Q: What are the target and the starting design?

A: The target, a plasmid stabilization system protein from Verrucomicrobiota: MKPIGVHAEAMEELADAMAFYESRAAGLGIDLQEKVDAAFARIQQSPEAWPPHKRGRFRKFFVERFPYVVFYLELPESILIVAIAHASRRPDYWTRRRVAE

The starting antibody Fv: VH: DVQLQESGPSLVKPSQTLSLTCSVTGDSKSGGEWSWIRKFPGNRLEYMGYVNLNGEAAYNPSLKSRISITRDTSKNQYYLDLNSVTTEDTATYYCANLFLDYWGQGTLVTVSA VL: DIVLTQSPATLSVTPGNSVSLSCRASQSVSFFLHWYQQKSHESPRLLIKYVSIRASGIPSRFRGRGRGTRFRLSINSVETEDFGMYFCQQNKGSPWTFGGGTKLEIK

Q: Where do they meet?

A: On a largely helical surface. The heavy chain covers the target's Met18 to Ala26, while the light chain reaches Ala8, Met11, Gln33, Asp37 and Phe40. Numbering is sequential along each chain. Every structure and binding outcome here is computed, not measured.

Q: The first mutant combines heavy-chain Y50S/E56R with light-chain N91H. The old residues hydrogen-bond to the target's Glu22, Ala26 and Gln33, respectively. Is it predicted to be tolerated?

A: No, predicted affinity falls, and no reliable pose emerges. Lost hydrogen bonds may matter, but no single replacement can be blamed.

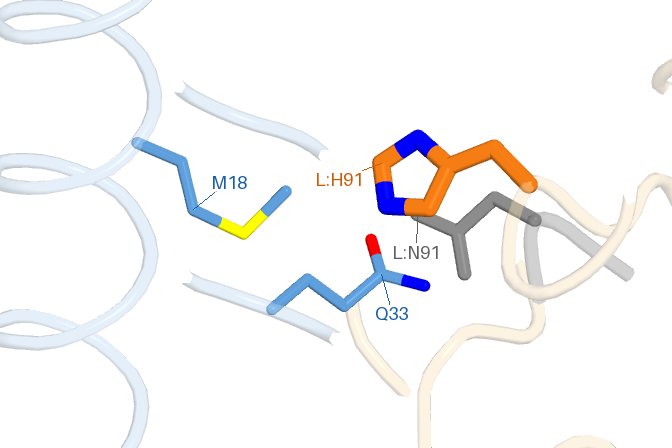
Light-chain N91H near target Met18 and Gln33, with the old side chain gray, the new one orange and target residues blue. Here and below, any dashes link polar atoms that lie close in one sampled model; the text follows the consensus of the predictions, so the two can differ.

Q: Heavy-chain Asn54 only grazes target Ser23 and Arg24. Is N54V a predicted improvement or regression?

A: A regression, with an uncertain pose. Such faint contacts don't explain it; perhaps branched, nonpolar valine suits this loop poorly.

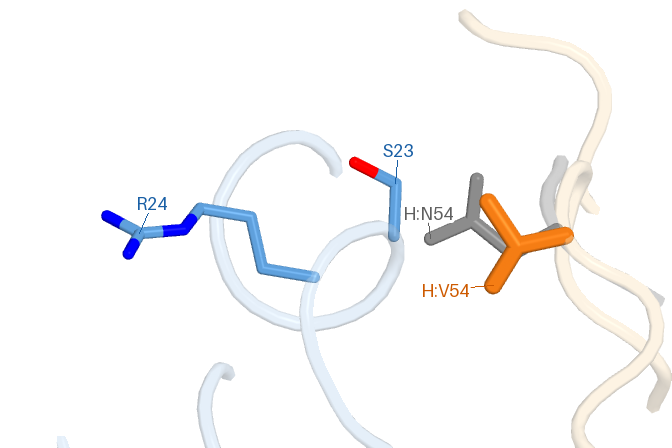
Heavy-chain N54V, overlaid on the earlier pose, near target Ser23 and Arg24.

Q: Light-chain Phe32 rests against target Leu14, Gln33 and Asp37. Does F32H help or hurt predicted binding?

A: It hurts, and the placement becomes unreliable. Smaller, more polar histidine probably packs less well there.

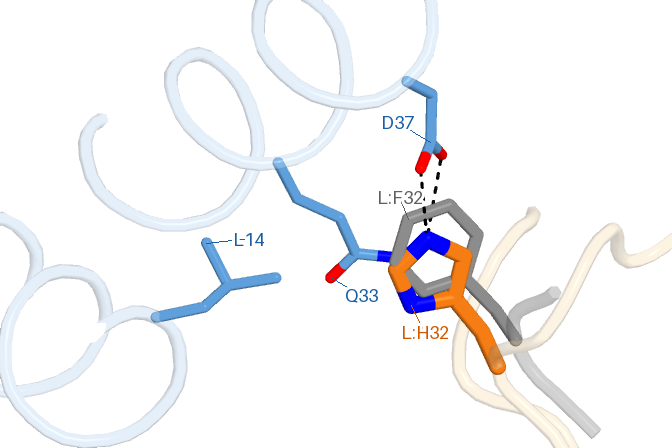
Light-chain F32H near target Leu14, Gln33 and Asp37.

Q: Heavy-chain Asn52 brushes target Glu22, Ala25 and Ala26. True or false: N52Y is expected to favor binding.

A: False; it is expected to disfavor it. No dependable pose results, possibly because the ring crowds this stretch of the target.

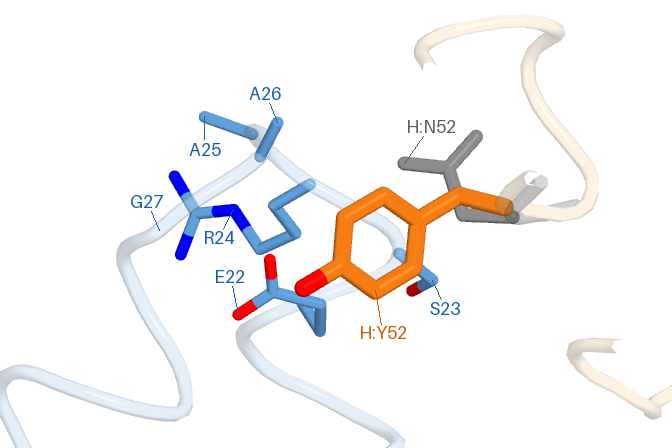
Heavy-chain N52Y, overlaid on the earlier pose, beside target Glu22 through Gly27.

Q: Heavy-chain Leu98, in CDR-H3, has no lasting target contact. Would L98F be a predicted gain or loss?

A: A large gain, making this the working design. Phe98 packs against target Glu22, and heavy-chain Phe99 picks up Ala15, though light-chain Trp96 leaves Ile30. The ring likely fills space that leucine could not.

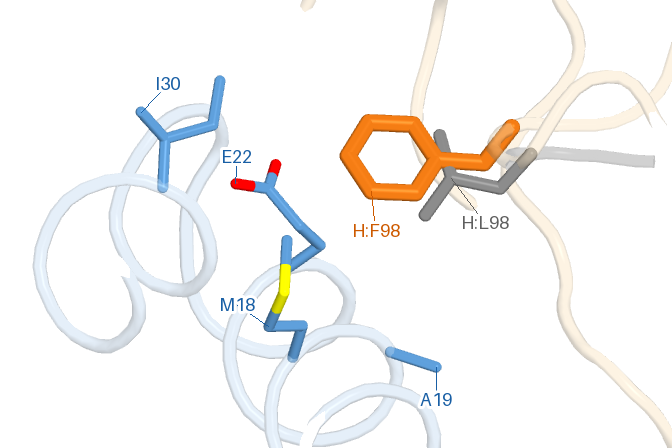
Heavy-chain L98F near target Met18, Ala19, Glu22 and Ile30.

Q: Heavy-chain Glu56 hydrogen-bonds to the backbone of target Ala26. Is modelled binding stronger or weaker with E56V?

A: Much weaker. Valine scarcely reaches Ala26, and its side chain cannot hydrogen-bond. That loss apparently outweighs added packing elsewhere on target Ala19, Ser23 and Ile30.

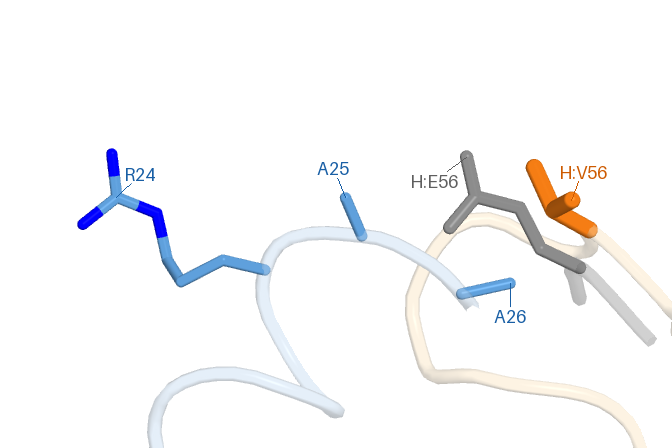
Heavy-chain E56V near target Arg24, Ala25 and Ala26.

Q: Heavy-chain Ala57 skims target Ala26, heavy-chain Phe98 meets Glu22, and light-chain Tyr50 lies on Met11. Is heavy-chain A57V/F98N with light-chain Y50V predicted to be tolerated?

A: No, predicted affinity drops sharply, with no trustworthy pose. Removing two aromatic rings is a plausible cause, though the effects can't be separated.

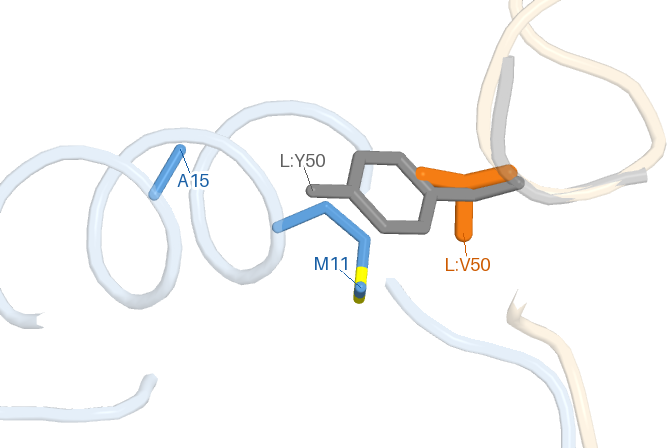
Light-chain Y50V, overlaid on the earlier pose, near target Met11 and Ala15.

Q: Heavy-chain Tyr50 hydrogen-bonds to target Glu22 and the Gly27 backbone. Light-chain Phe32 covers Leu14, Gln33 and Asp37, and light-chain Tyr50 covers Met11. Is heavy-chain Y50H with light-chain F32L/Y50P a predicted improvement or regression?

A: A large regression, without a settled pose. Contacts on both chains are disturbed at once, and proline may also distort its loop.

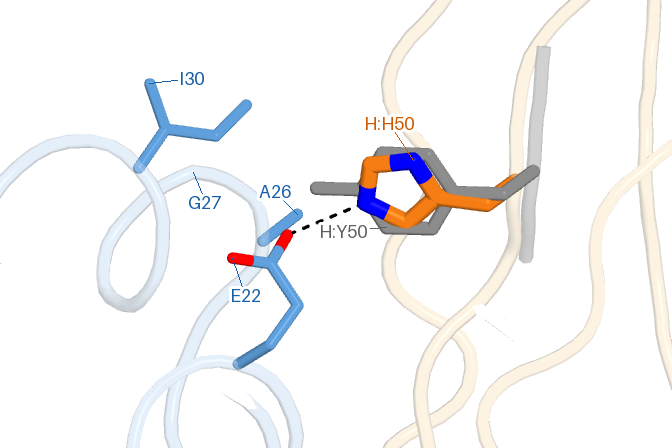
Heavy-chain Y50H near target Glu22, Ala26, Gly27 and Ile30.

Q: Heavy-chain Glu33 touches target Glu22 and hydrogen-bonds to the Ser23 backbone, while heavy-chain Ala58 has no steady contact. Light-chain Phe31 packs against Ile4, Val6 and Phe40. How does heavy-chain E33V/A58Y with light-chain F31M rate?

A: It helps predicted binding and becomes the working design. Val33 packs against Glu22 and Ser23, Met31 keeps Val6 and Phe40, and Tyr58 makes no lasting contact. Heavy-chain Asn54 shifts its hydrogen bond from the Ser23 backbone to that of Arg24. Removing a negative charge beside Glu22 may help, but the credit belongs to the set.

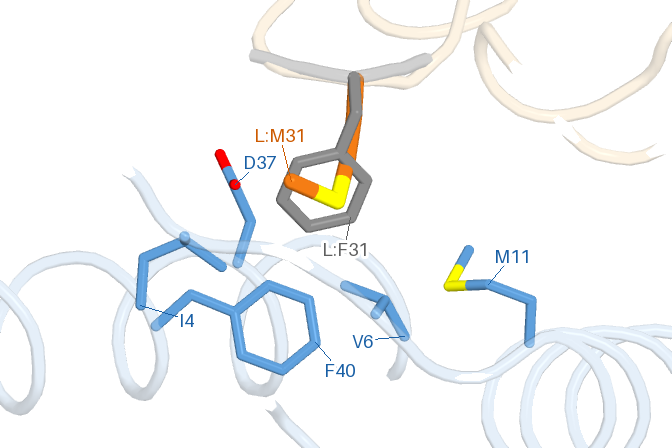
Light-chain F31M near target Ile4, Val6, Met11, Asp37 and Phe40.

Q: Light-chain Tyr50 sits against target Met11. True or false: Y50K is expected to favor binding.

A: False; predicted binding weakens. Lysine still touches Met11, but a flexible, charged chain probably covers methionine less well than a ring does.

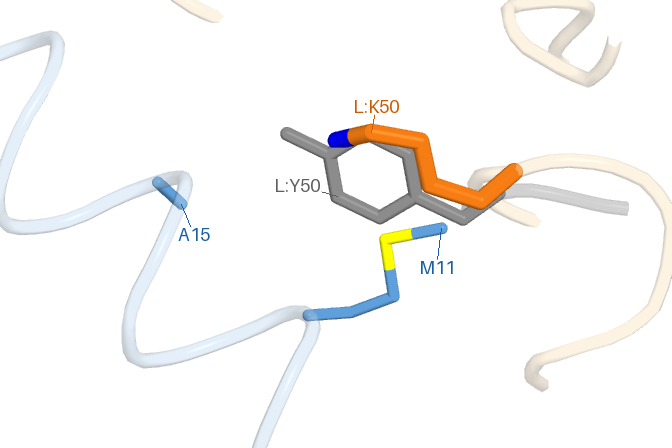
Light-chain Y50K near target Met11 and Ala15.

Q: Heavy-chain Gly31 hydrogen-bonds through its backbone to target Ser23, heavy-chain Asn54 bonds to the Arg24 backbone, and light-chain Tyr50 meets Met11. Would heavy-chain G31L/N54D with light-chain Y50F be a predicted gain or loss?

A: A loss. Leu31 packs against target Ala19 and Phe50 keeps Met11, but Asp54 merely brushes Ser23 and Arg24. Both hydrogen bonds disappear, which may contribute, though no replacement is isolated.

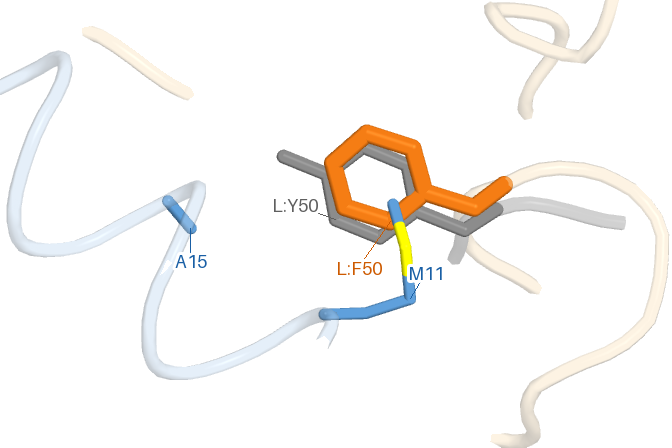
Light-chain Y50F near target Met11 and Ala15.

Q: Light-chain Ile53 contacts target Ala8 and Met11. Is modelled binding stronger or weaker with I53L?

A: Neither; about equal, so isoleucine stays. Leucine makes the same contacts, suggesting that either nonpolar shape fits.

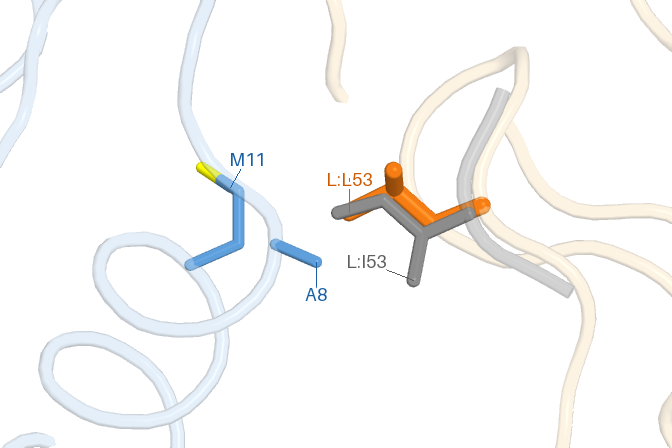
Light-chain I53L near target Ala8 and Met11.

Q: Heavy-chain Asn54 has its hydrogen bond to the target's Arg24 backbone. Is N54Q predicted to be tolerated?

A: Yes, with predicted affinity about unchanged, though it isn't carried forward. Glutamine packs against Arg24 instead, so that bond seems dispensable when a neutral amide stays in contact.

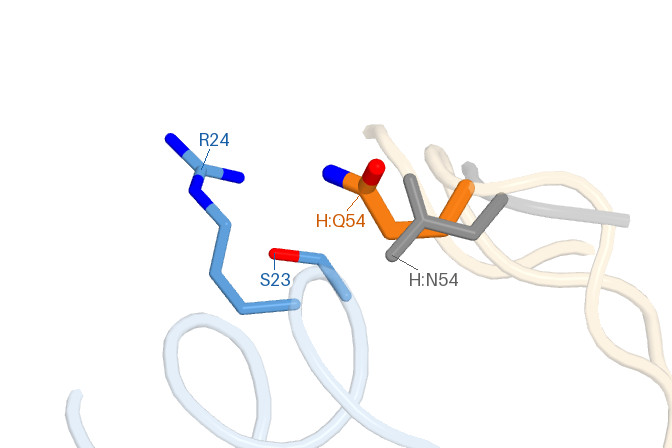
Heavy-chain N54Q near target Ser23 and Arg24.

Q: Heavy-chain Leu53 leans on target Ser23. Is L53R a predicted improvement or regression?

A: Neither; it performs on par, and leucine remains. Arginine keeps the Ser23 contact, probably through its carbon chain, while some packing elsewhere on target Ala19, Ser23 and Ala26 lapses.

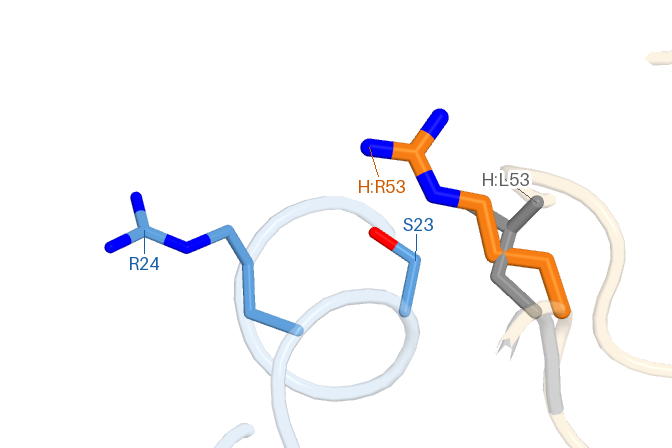
Heavy-chain L53R near target Ser23 and Arg24.

Q: Heavy-chain Gly31 hydrogen-bonds to target Ser23, heavy-chain Asn52 bonds to the Glu22 backbone, and heavy-chain Phe99 spans Ala15, Met18 and Ala19. How does G31Q/N52D/F99V rate?

A: It hurts predicted binding greatly. Gln31 loses steady contact and Val99 hardly reaches Ala15. Asp52 bonds to the Ala26 backbone, while heavy-chain Glu56 loses its hold there. The two acids may compete, but any of the replacements could contribute.

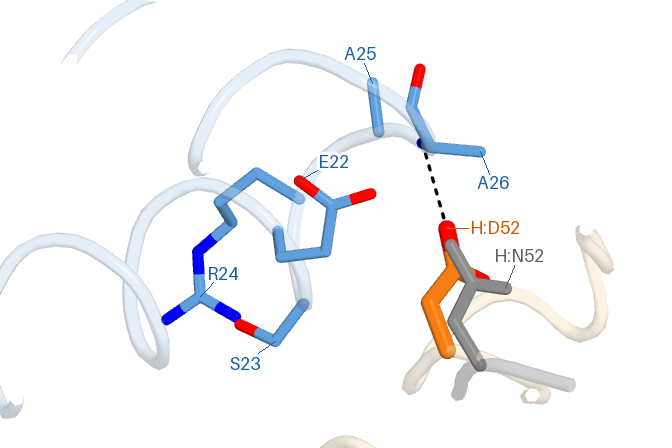
Heavy-chain N52D beside target Glu22 through Ala26.

Q: Heavy-chain Phe98 now lies across target Met18, Ala19 and Glu22. True or false: F98V is expected to favor binding.

A: False; it is expected to disfavor it strongly. Valine only grazes Glu22, and heavy-chain Val33, Glu56 and Phe99 each lose packing. As with leucine, a smaller side chain seems to leave this space underfilled.

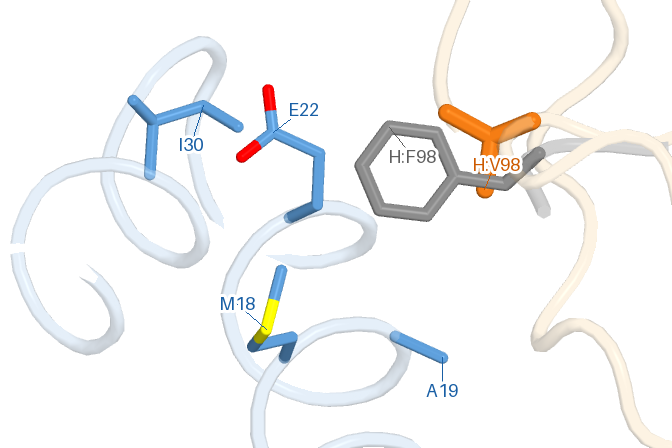
Heavy-chain F98V near target Met18, Ala19, Glu22 and Ile30.

Q: Heavy-chain Phe99 packs against target Ala15, Met18 and Ala19. Would F99L be a predicted gain or loss?

A: A gain, and it is carried forward. Leucine retains only Ala15, so the contacts don't explain the result. It may fit more easily beside heavy-chain Phe98.

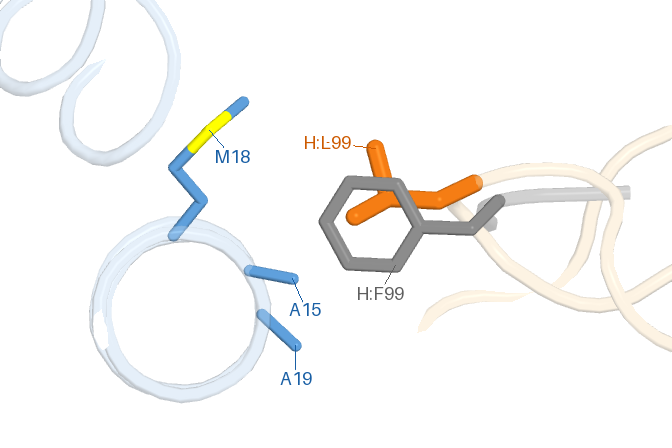
Heavy-chain F99L near target Ala15, Met18 and Ala19.

Q: Which design is best overall?

A: The one with heavy-chain E33V/A58Y/L98F/F99L and light-chain F31M. Its predicted binding is far better than the start's, and its interface is modelled confidently.

Its sequence: VH: DVQLQESGPSLVKPSQTLSLTCSVTGDSKSGGVWSWIRKFPGNRLEYMGYVNLNGEAYYNPSLKSRISITRDTSKNQYYLDLNSVTTEDTATYYCANFLLDYWGQGTLVTVSA VL: DIVLTQSPATLSVTPGNSVSLSCRASQSVSMFLHWYQQKSHESPRLLIKYVSIRASGIPSRFRGRGRGTRFRLSINSVETEDFGMYFCQQNKGSPWTFGGGTKLEIK

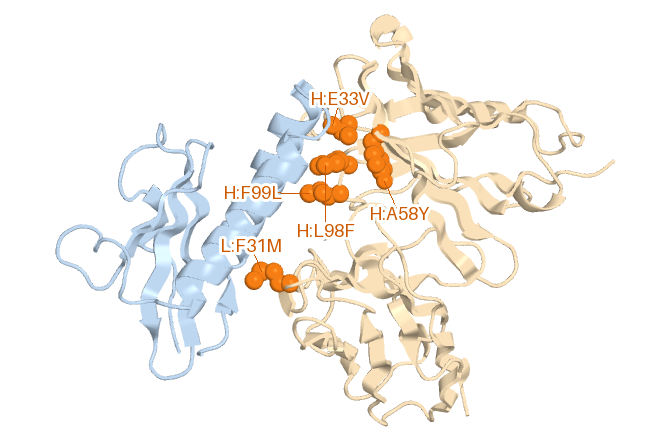
The final complex, with the target pale blue, the binder pale orange and side chains that differ from the start as orange spheres.

Q: What does this target want from a binder?

A: The predictions favor an aromatic ring at heavy-chain 98, over target Met18, Ala19 and Glu22, with leucine beside it at 99. They favor polar partners for the target's Glu22 to Gly27 stretch, notably heavy-chain Glu56 at the Ala26 backbone. Heavy-chain Tyr50 and Asn52 also hydrogen-bond to that stretch, and every mutant altering them fares worse.

They also favor light-chain Phe32 against target Gln33 and Asp37, and light-chain Tyr50 on Met11. Heavy-chain Val33 and Tyr58 and light-chain Met31 are supported only as a group. There is latitude for leucine at light-chain 53, arginine at heavy-chain 53 and glutamine at heavy-chain 54.

The predictions argue against valine at heavy-chain 54, 56 or 98, tyrosine at heavy-chain 52, histidine at light-chain 32 and lysine at light-chain 50.